Engineer: The target is shikimate kinase from Lactobacillaceae, with this sequence: MKITLIGFMGSGKTTVAKELSQALSLPQVDLDQLIEDRAGLSIPAYFQQFGEERFRLLEQELLVEALTGDGILSTGGGTPVQAANQAIFQSHTQPIIFLDASNATIQDRLTADGLAGRPLFEKLGLEGIINLKHNRQACYESLASDVITVDGKTPQEIAQEIINKINATV

The starting minibinder is: MSKDEIDREMERWVRKRADSGDGELYRAALEEFREYRREHRDDFDEESLRAHAARLQAAVVRL

Folding the sequences together gives this model.
């Protein structure tokens, strides 16, 4: 069984993936972690040595690998935005769950996580981050088999809602 | 790689992606890189500048 979680930063992909992994007794796979493990390098170190083009090819290769195995897959917010990755997702029939968070939820999570110490986020500002979210919304919706609104819900509640939706479509 | 070459590499990287839906994100990364470079002008270390560029690029593509 393969379940993939996509969504904007701050939507709770990793936390929900952990809950699903435990509830379904499936391995949790984070694509960024898989990339770092395979490369033997952190992603910043990989970029310094090889650049984005090489990174995107590795990402595509490992996405194909991750989609053919069992588990709960989570990706970074930008992974589904890449056209080559969209084609990879579309060639597979497993559930793709879009964790949809409101602007308010994203704002609260960025404030709570202390992202103010991150230069890129400070340069964009809250308005720039919300614009990025809006620009990506259609991409996530287009790939998703199911959309789950995360606002006001615990990770456990979100995971159970996903399980209920997947069981209802059998 | 000289600090001028690192700046030109960042500019090329952004220019190739400026018309994408994420273009504002890439332009923000270039502006942040240039601010970092100005702030460290007197204590410039090419390795540190390359590492900062790479950290910004990685942050952009994982957002």
């Amino acid at each position: 069984m393969k379940i993939t979680l996509i969504g904007f930063m701050g939507s709770g992909k990793t936390t929900v993936a952990k809950e699903l992994s435990q509830a379904l007794s499936l391995p949790q796979v984070d694509l960024d972690q898989l990339i770092e493990d395979r490369a033997g390098l952190s992603i910043p170190a990989y970029f310094q040595q090889f650049g984005e083009e090489r990174f995107r090819l590795l990402e595509q290769e490992l996405l194909v690998e991750a989609l053919t195995g069992d588990g709960i897959l989570s990706t970074g917010g930008g992974t589904p935005v890449q056209a080559a990755n969209q084609a990879i997702f579309q060639s597979h029939t497993q559930p793709i769950i879009f964790l949809d968070a409101s602007n308010a939820t994203i704002q609260d999570r960025l404030t709570a996580d202390g992202l103010a110490g991150r230069p890129l986020f400070e340069k964009l500002g809250l308005e720039g981050i919300i614009n990025l979210k809006h620009n990506r919304q259609a991409c996530y919706e287009s790939l998703a088999s199911d959309v789950i609104t995360v606002d006001g819900k615990t990770p456990q509640e979100i995971a159970q809602e996903i399980i209920n939706k997947i069981n209802a479509t059998v | 790689m000289s600090k001028d070459e690192i700046d030109r590499e960042m500019e090329r990287w952004v220019r190739k992606r400026a018309d994408s839906g994420d273009g504002e994100l890439y332009r923000a990364a270039l502006e942040e890189f240039r601010e970092y470079r100005r702030e460290h002008r007197d204590d410039f270390d090419e390795e540190s500048l390359r590492a900062h560029a790479a950290r910004l690029q990685a942050a952009v593509v994982r957002l």

Analyst: All structures and binding effects here are predictions from computer-generated interfaces, not measurements.

Engineer: What happens to binding when the binder carries D22L?

Analyst: Binding probably deteriorates. D22, in a binder loop, forms a salt bridge with the target's R136 and rests against L132. Leucine only grazes those two and V81, so it seems to give up a charge pair for little hydrophobic contact.

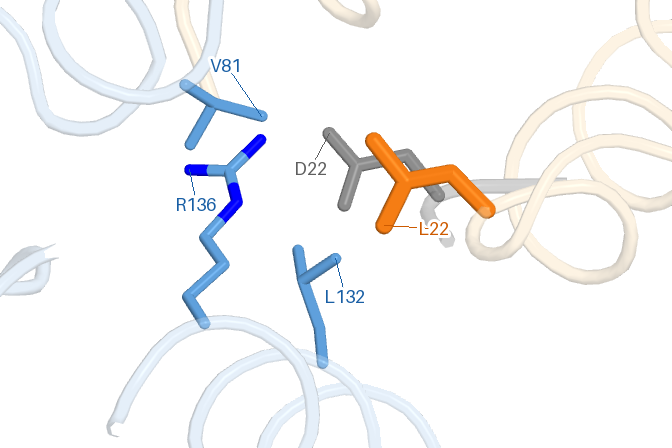
D22L near target V81, L132 and R136, with the old side chain gray, the new one orange and target residues blue. Throughout, dashed lines are the polar contacts of just the one model drawn; the description keeps to bonds found in a majority of the models.

Engineer: Does the E35Y variant bind more tightly than the running best, still the starting design?

Analyst: No, predicted binding is essentially unchanged. The binder's E35, on helix 2, pairs with the target's K123, which tyrosine merely brushes. That salt bridge appears dispensable.

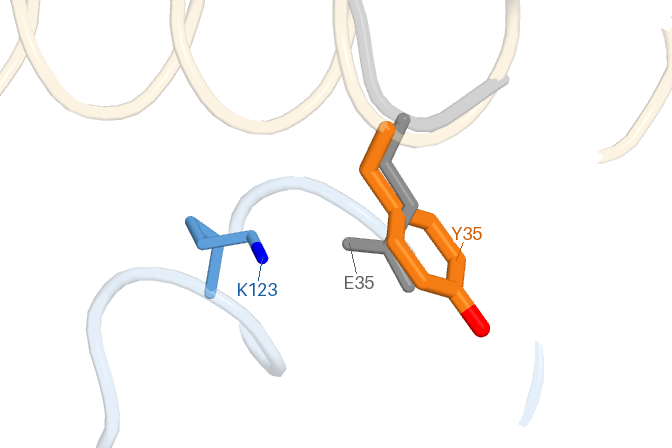
E35Y beside target K123.

Engineer: With L63R, would the binder hold the target more firmly?

Analyst: No, far less firmly, by prediction. The binder's terminal L63 nestles against the target's M9 and F121, while its backbone hydrogen-bonds to G78 and R136. Arginine yields no reliable bound structure, so its contacts are unknown. A positive charge plausibly suits neither the nonpolar neighbors nor R136.

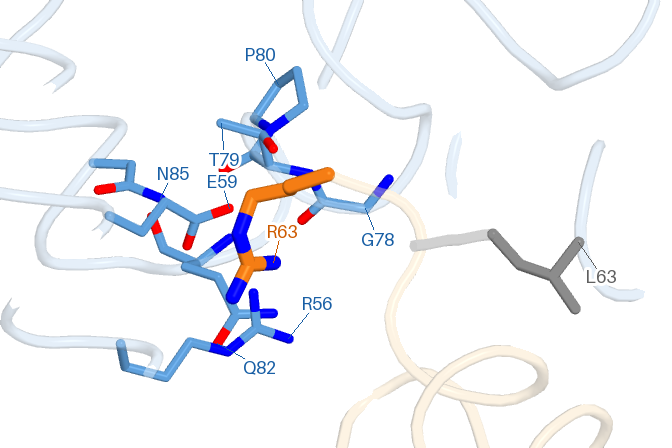
L63R laid onto the earlier design's pose, near target residues including R56, E59 and G78.

Engineer: How does binding respond to R17H/L63I?

Analyst: It probably improves, making this the running best. On binder helix 1, H17 hydrogen-bonds to the target's E52, and K16 takes over the salt bridge R17 made there. I63 stays hydrophobic, touching the target's L120 and F121. Its backbone keeps the bond to R136 and switches from G78 to G77. Either replacement could account for the gain.

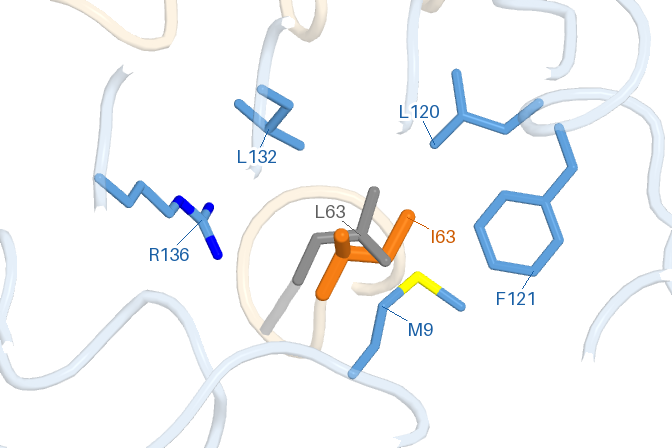
L63I among target M9, L120, F121, L132 and R136.

Engineer: Does adding D22E/R62T give tighter binding than the running best?

Analyst: Yes, it is predicted to bind more tightly, and both replacements carry forward. The binder's E22 preserves the contacts with target L132 and R136. T62, on binder helix 3, still touches the target's I43 but gives up arginine's salt bridge with D32. The binder's A59 and I63 gain contacts with target L120 and L132, respectively, while a few others lapse. Better nonpolar packing may explain this, though neither replacement can be singled out.

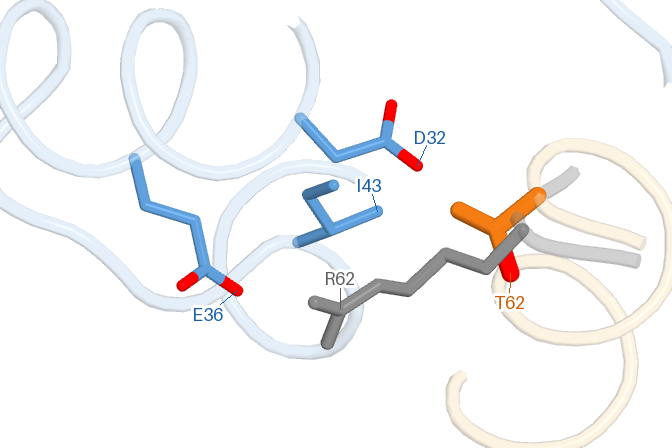
R62T near target D32, E36 and I43.

Engineer: Would E24K/A58L give a firmer hold?

Analyst: No, a much weaker one is expected. The binder's E24 had hydrogen-bonded to the target's N131, and A58 had fitted against I43 and P44. Neither new residue keeps a stable contact, the binder shifts, and its K16 and H17 lose the target's E52. The charge reversal, the added bulk or both could be responsible.

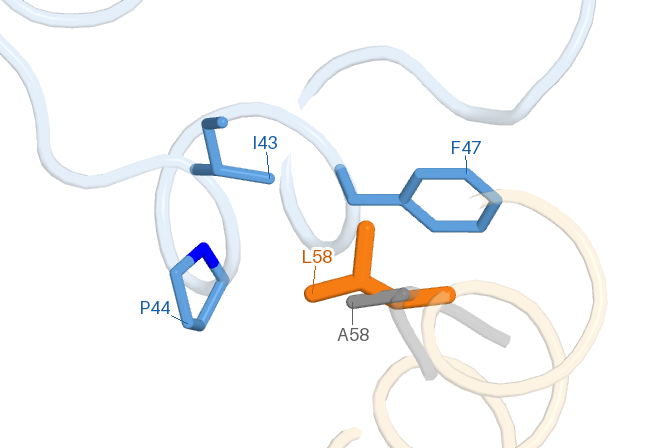
A58L near target I43, P44 and F47.

Engineer: What happens with E22D/A58L?

Analyst: Binding probably deteriorates sharply. The binder's D22 keeps the salt bridge with target R136 but loses L132. L58 touches the target's I43, P44 and F47, yet the binder's K16 loses its salt bridge with E52. Both designs containing A58L fare badly, which suggests limited room on this part of helix 3, although neither isolates it.

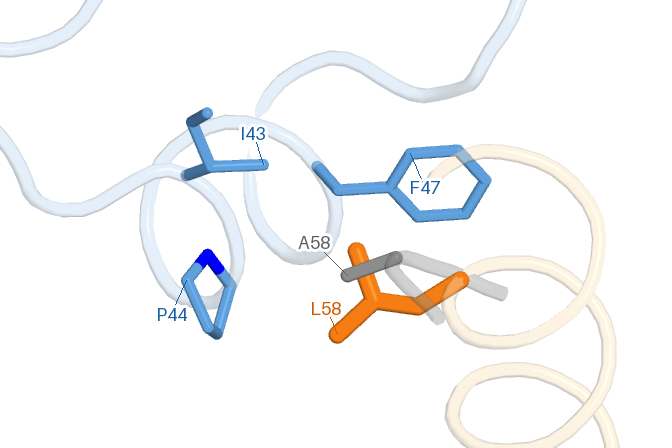
A58L with target I43, P44 and F47.

Engineer: Does the A28V/E32P variant bind more tightly?

Analyst: No, modelled binding is weaker. On binder helix 2, V28 adds the target's K123 to alanine's contact with L124, and P32 still meets P119 and K123. Elsewhere, the binder's L56 loses target L120, and I63 loses its backbone bond to G77. Proline cannot donate a backbone hydrogen bond and may distort the helix, but valine could also contribute.

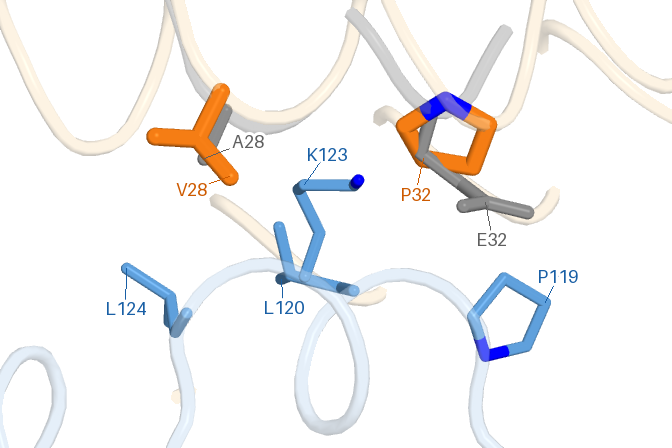
A28V/E32P facing target P119, L120, K123 and L124.

Engineer: Would the binder hold on more firmly with V61A?

Analyst: Yes, more firmly in the prediction, and this becomes the running best. V61, on binder helix 3, touched the target's F47, F55 and R56. Alanine keeps both aromatic contacts and drops R56, while the binder's A54 and A58 now reach F47. The smaller side chain probably lets the helix settle against that ring.

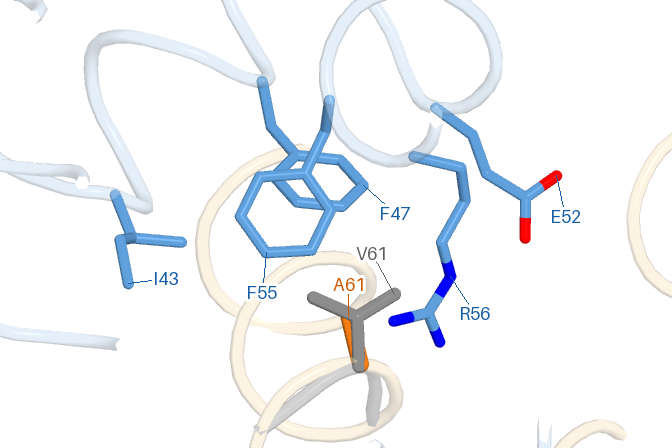
V61A among target I43, F47, E52, F55 and R56.

Engineer: What does E32I do to binding?

Analyst: Binding probably stays level, so the binder retains E32. Isoleucine keeps glutamate's contacts with the target's P119 and K123 and adds L120. However, the binder's A59 loses target L120 and I63 loses L132, so gains and losses may cancel.

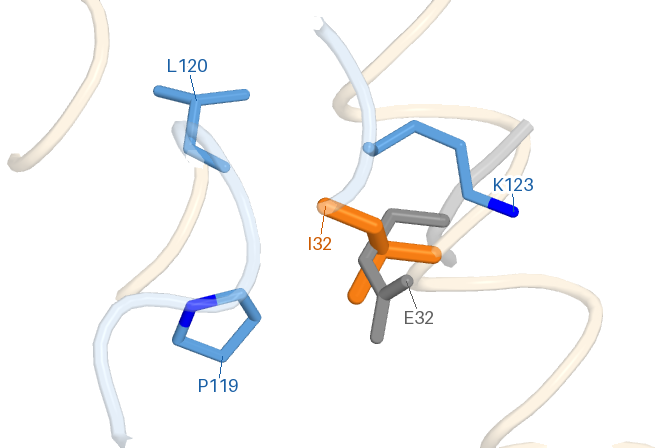
E32I beside target P119, L120 and K123.

Engineer: Does R50V/T62I bind more tightly than the running best?

Analyst: No, computed binding is about the same, and neither is kept. On binder helix 3, V50 meets the target's Q48 as arginine did, and I62 touches D32 as well as I43. The binder's A59 and I63 again lose target L120 and L132. Making these two positions more hydrophobic brings no apparent net benefit.

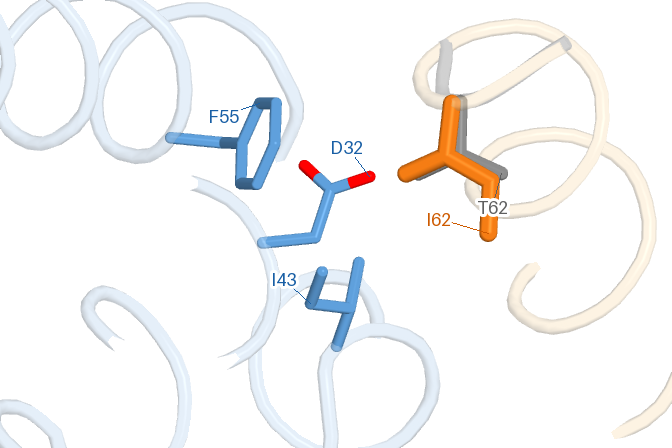
T62I near target D32, I43 and F55.

Engineer: Would E35Y/A51S make the hold firmer?

Analyst: No, it should be about as firm as before, and the running best stands. The binder's Y35 loses the salt bridge to target K123 and finds no lasting contact. S51, like alanine, only skims the target's Q48. Both binder positions look peripheral.

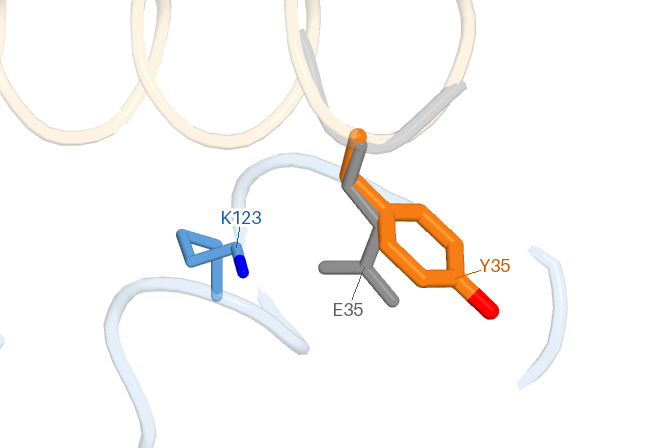
E35Y near target K123.

Engineer: What happens when the binder carries V60P?

Analyst: Binding probably deteriorates. V60, late in binder helix 3, lies against the target's L120. Proline trades that for a backbone hydrogen bond to R136, and the binder's A59 also loses L120. The new bond apparently cannot make up for lost packing and possible helix distortion.

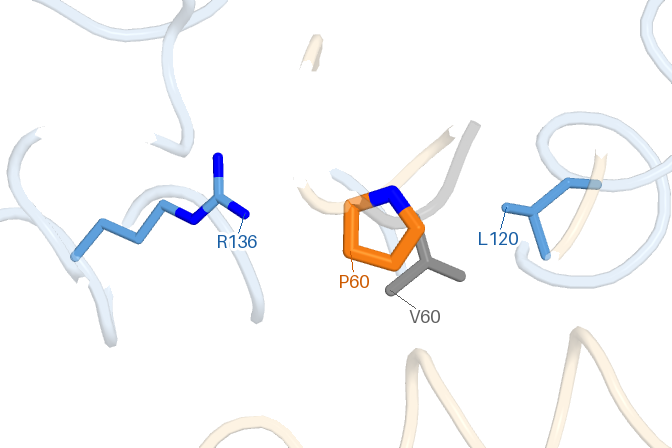
V60P near target L120 and R136.

Engineer: Does the E35D/A51G variant bind more tightly?

Analyst: No, predicted binding hardly moves, so neither carries forward. The binder's shorter D35 still forms the salt bridge with target K123, and G51 has the same faint contact with Q48 as alanine. The interface appears little disturbed.

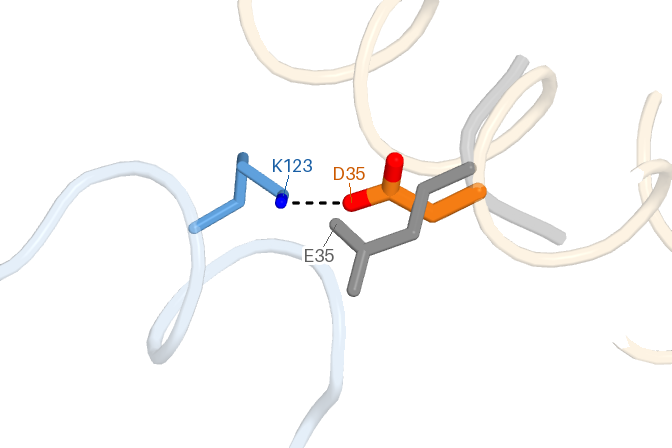
E35D beside target K123.

Engineer: With E22K, would the binder hold on more firmly?

Analyst: No, the expected hold is far weaker. The binder's E22 paired with the target's R136, whereas lysine puts a positive charge near both R136 and R56. The binder's K16 and H17 also lose target E52. Repulsion is the likely cause, and together with D22L this argues for an acid here.

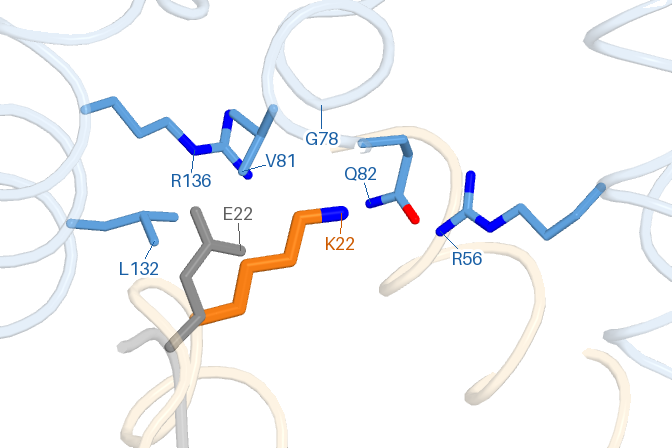
E22K near target residues including R56, L132 and R136.

Engineer: What happens to binding with I63V?

Analyst: It probably stays level, so I63 remains. The binder's V63 keeps the contacts with target M9 and F121 and the backbone bond to R136. It loses L132 but gains a backbone bond to G77. A slightly smaller hydrophobic residue seems to serve equally well.

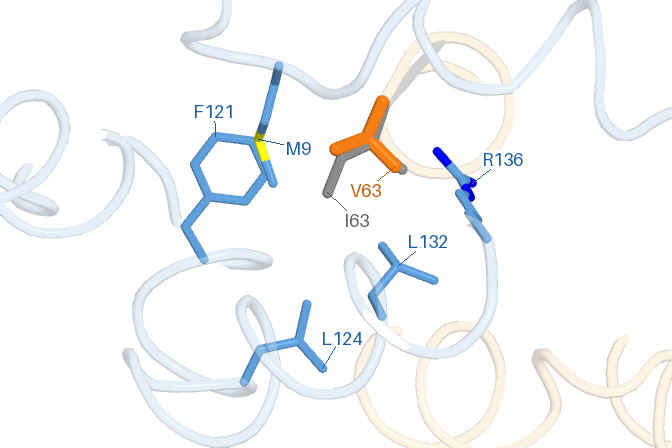
I63V among target M9, F121, L124, L132 and R136.

Engineer: Which design is best overall?

Analyst: The one carrying R17H/D22E/V61A/R62T/L63I, which has a confidently modelled interface and is predicted to bind far better than the start: MSKDEIDREMERWVRKHADSGEGELYRAALEEFREYRREHRDDFDEESLRAHAARLQAAVATI

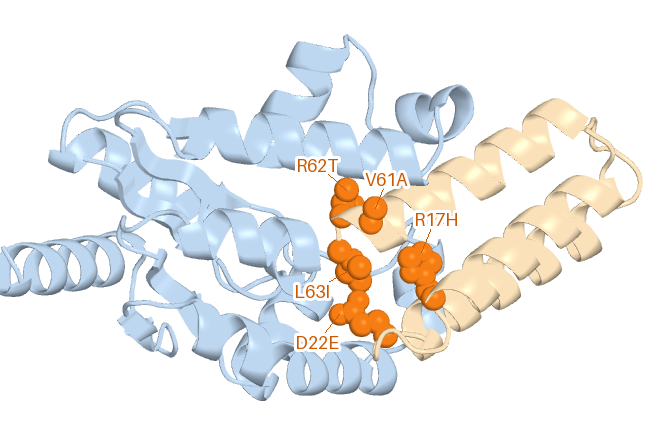
The final complex, with the target pale blue, the binder pale orange and side chains that differ from the start as orange spheres.

Engineer: What does this target want from a binder?

Analyst: The predictions favor an acid at binder position 22, facing the target's R136, and an aliphatic residue at 63, against M9 and F121, with its backbone bonded to R136. On binder helix 3, they favor alanine at 61 and probably 58, close to target F47, and valine at 60 against L120. The binder's K16 and H17 supply polar partners for target E52, and those contacts weaken in several of the poorest designs.

Binder position 35 tolerates change, as do 50, 51 and 62 in the combinations tried, and 32 accepts isoleucine. The predictions disfavor a positive charge at 22 or 63, leucine at 22 and proline at 60. They also caution against bulk at 58 and proline at 32, though those appear only alongside other replacements.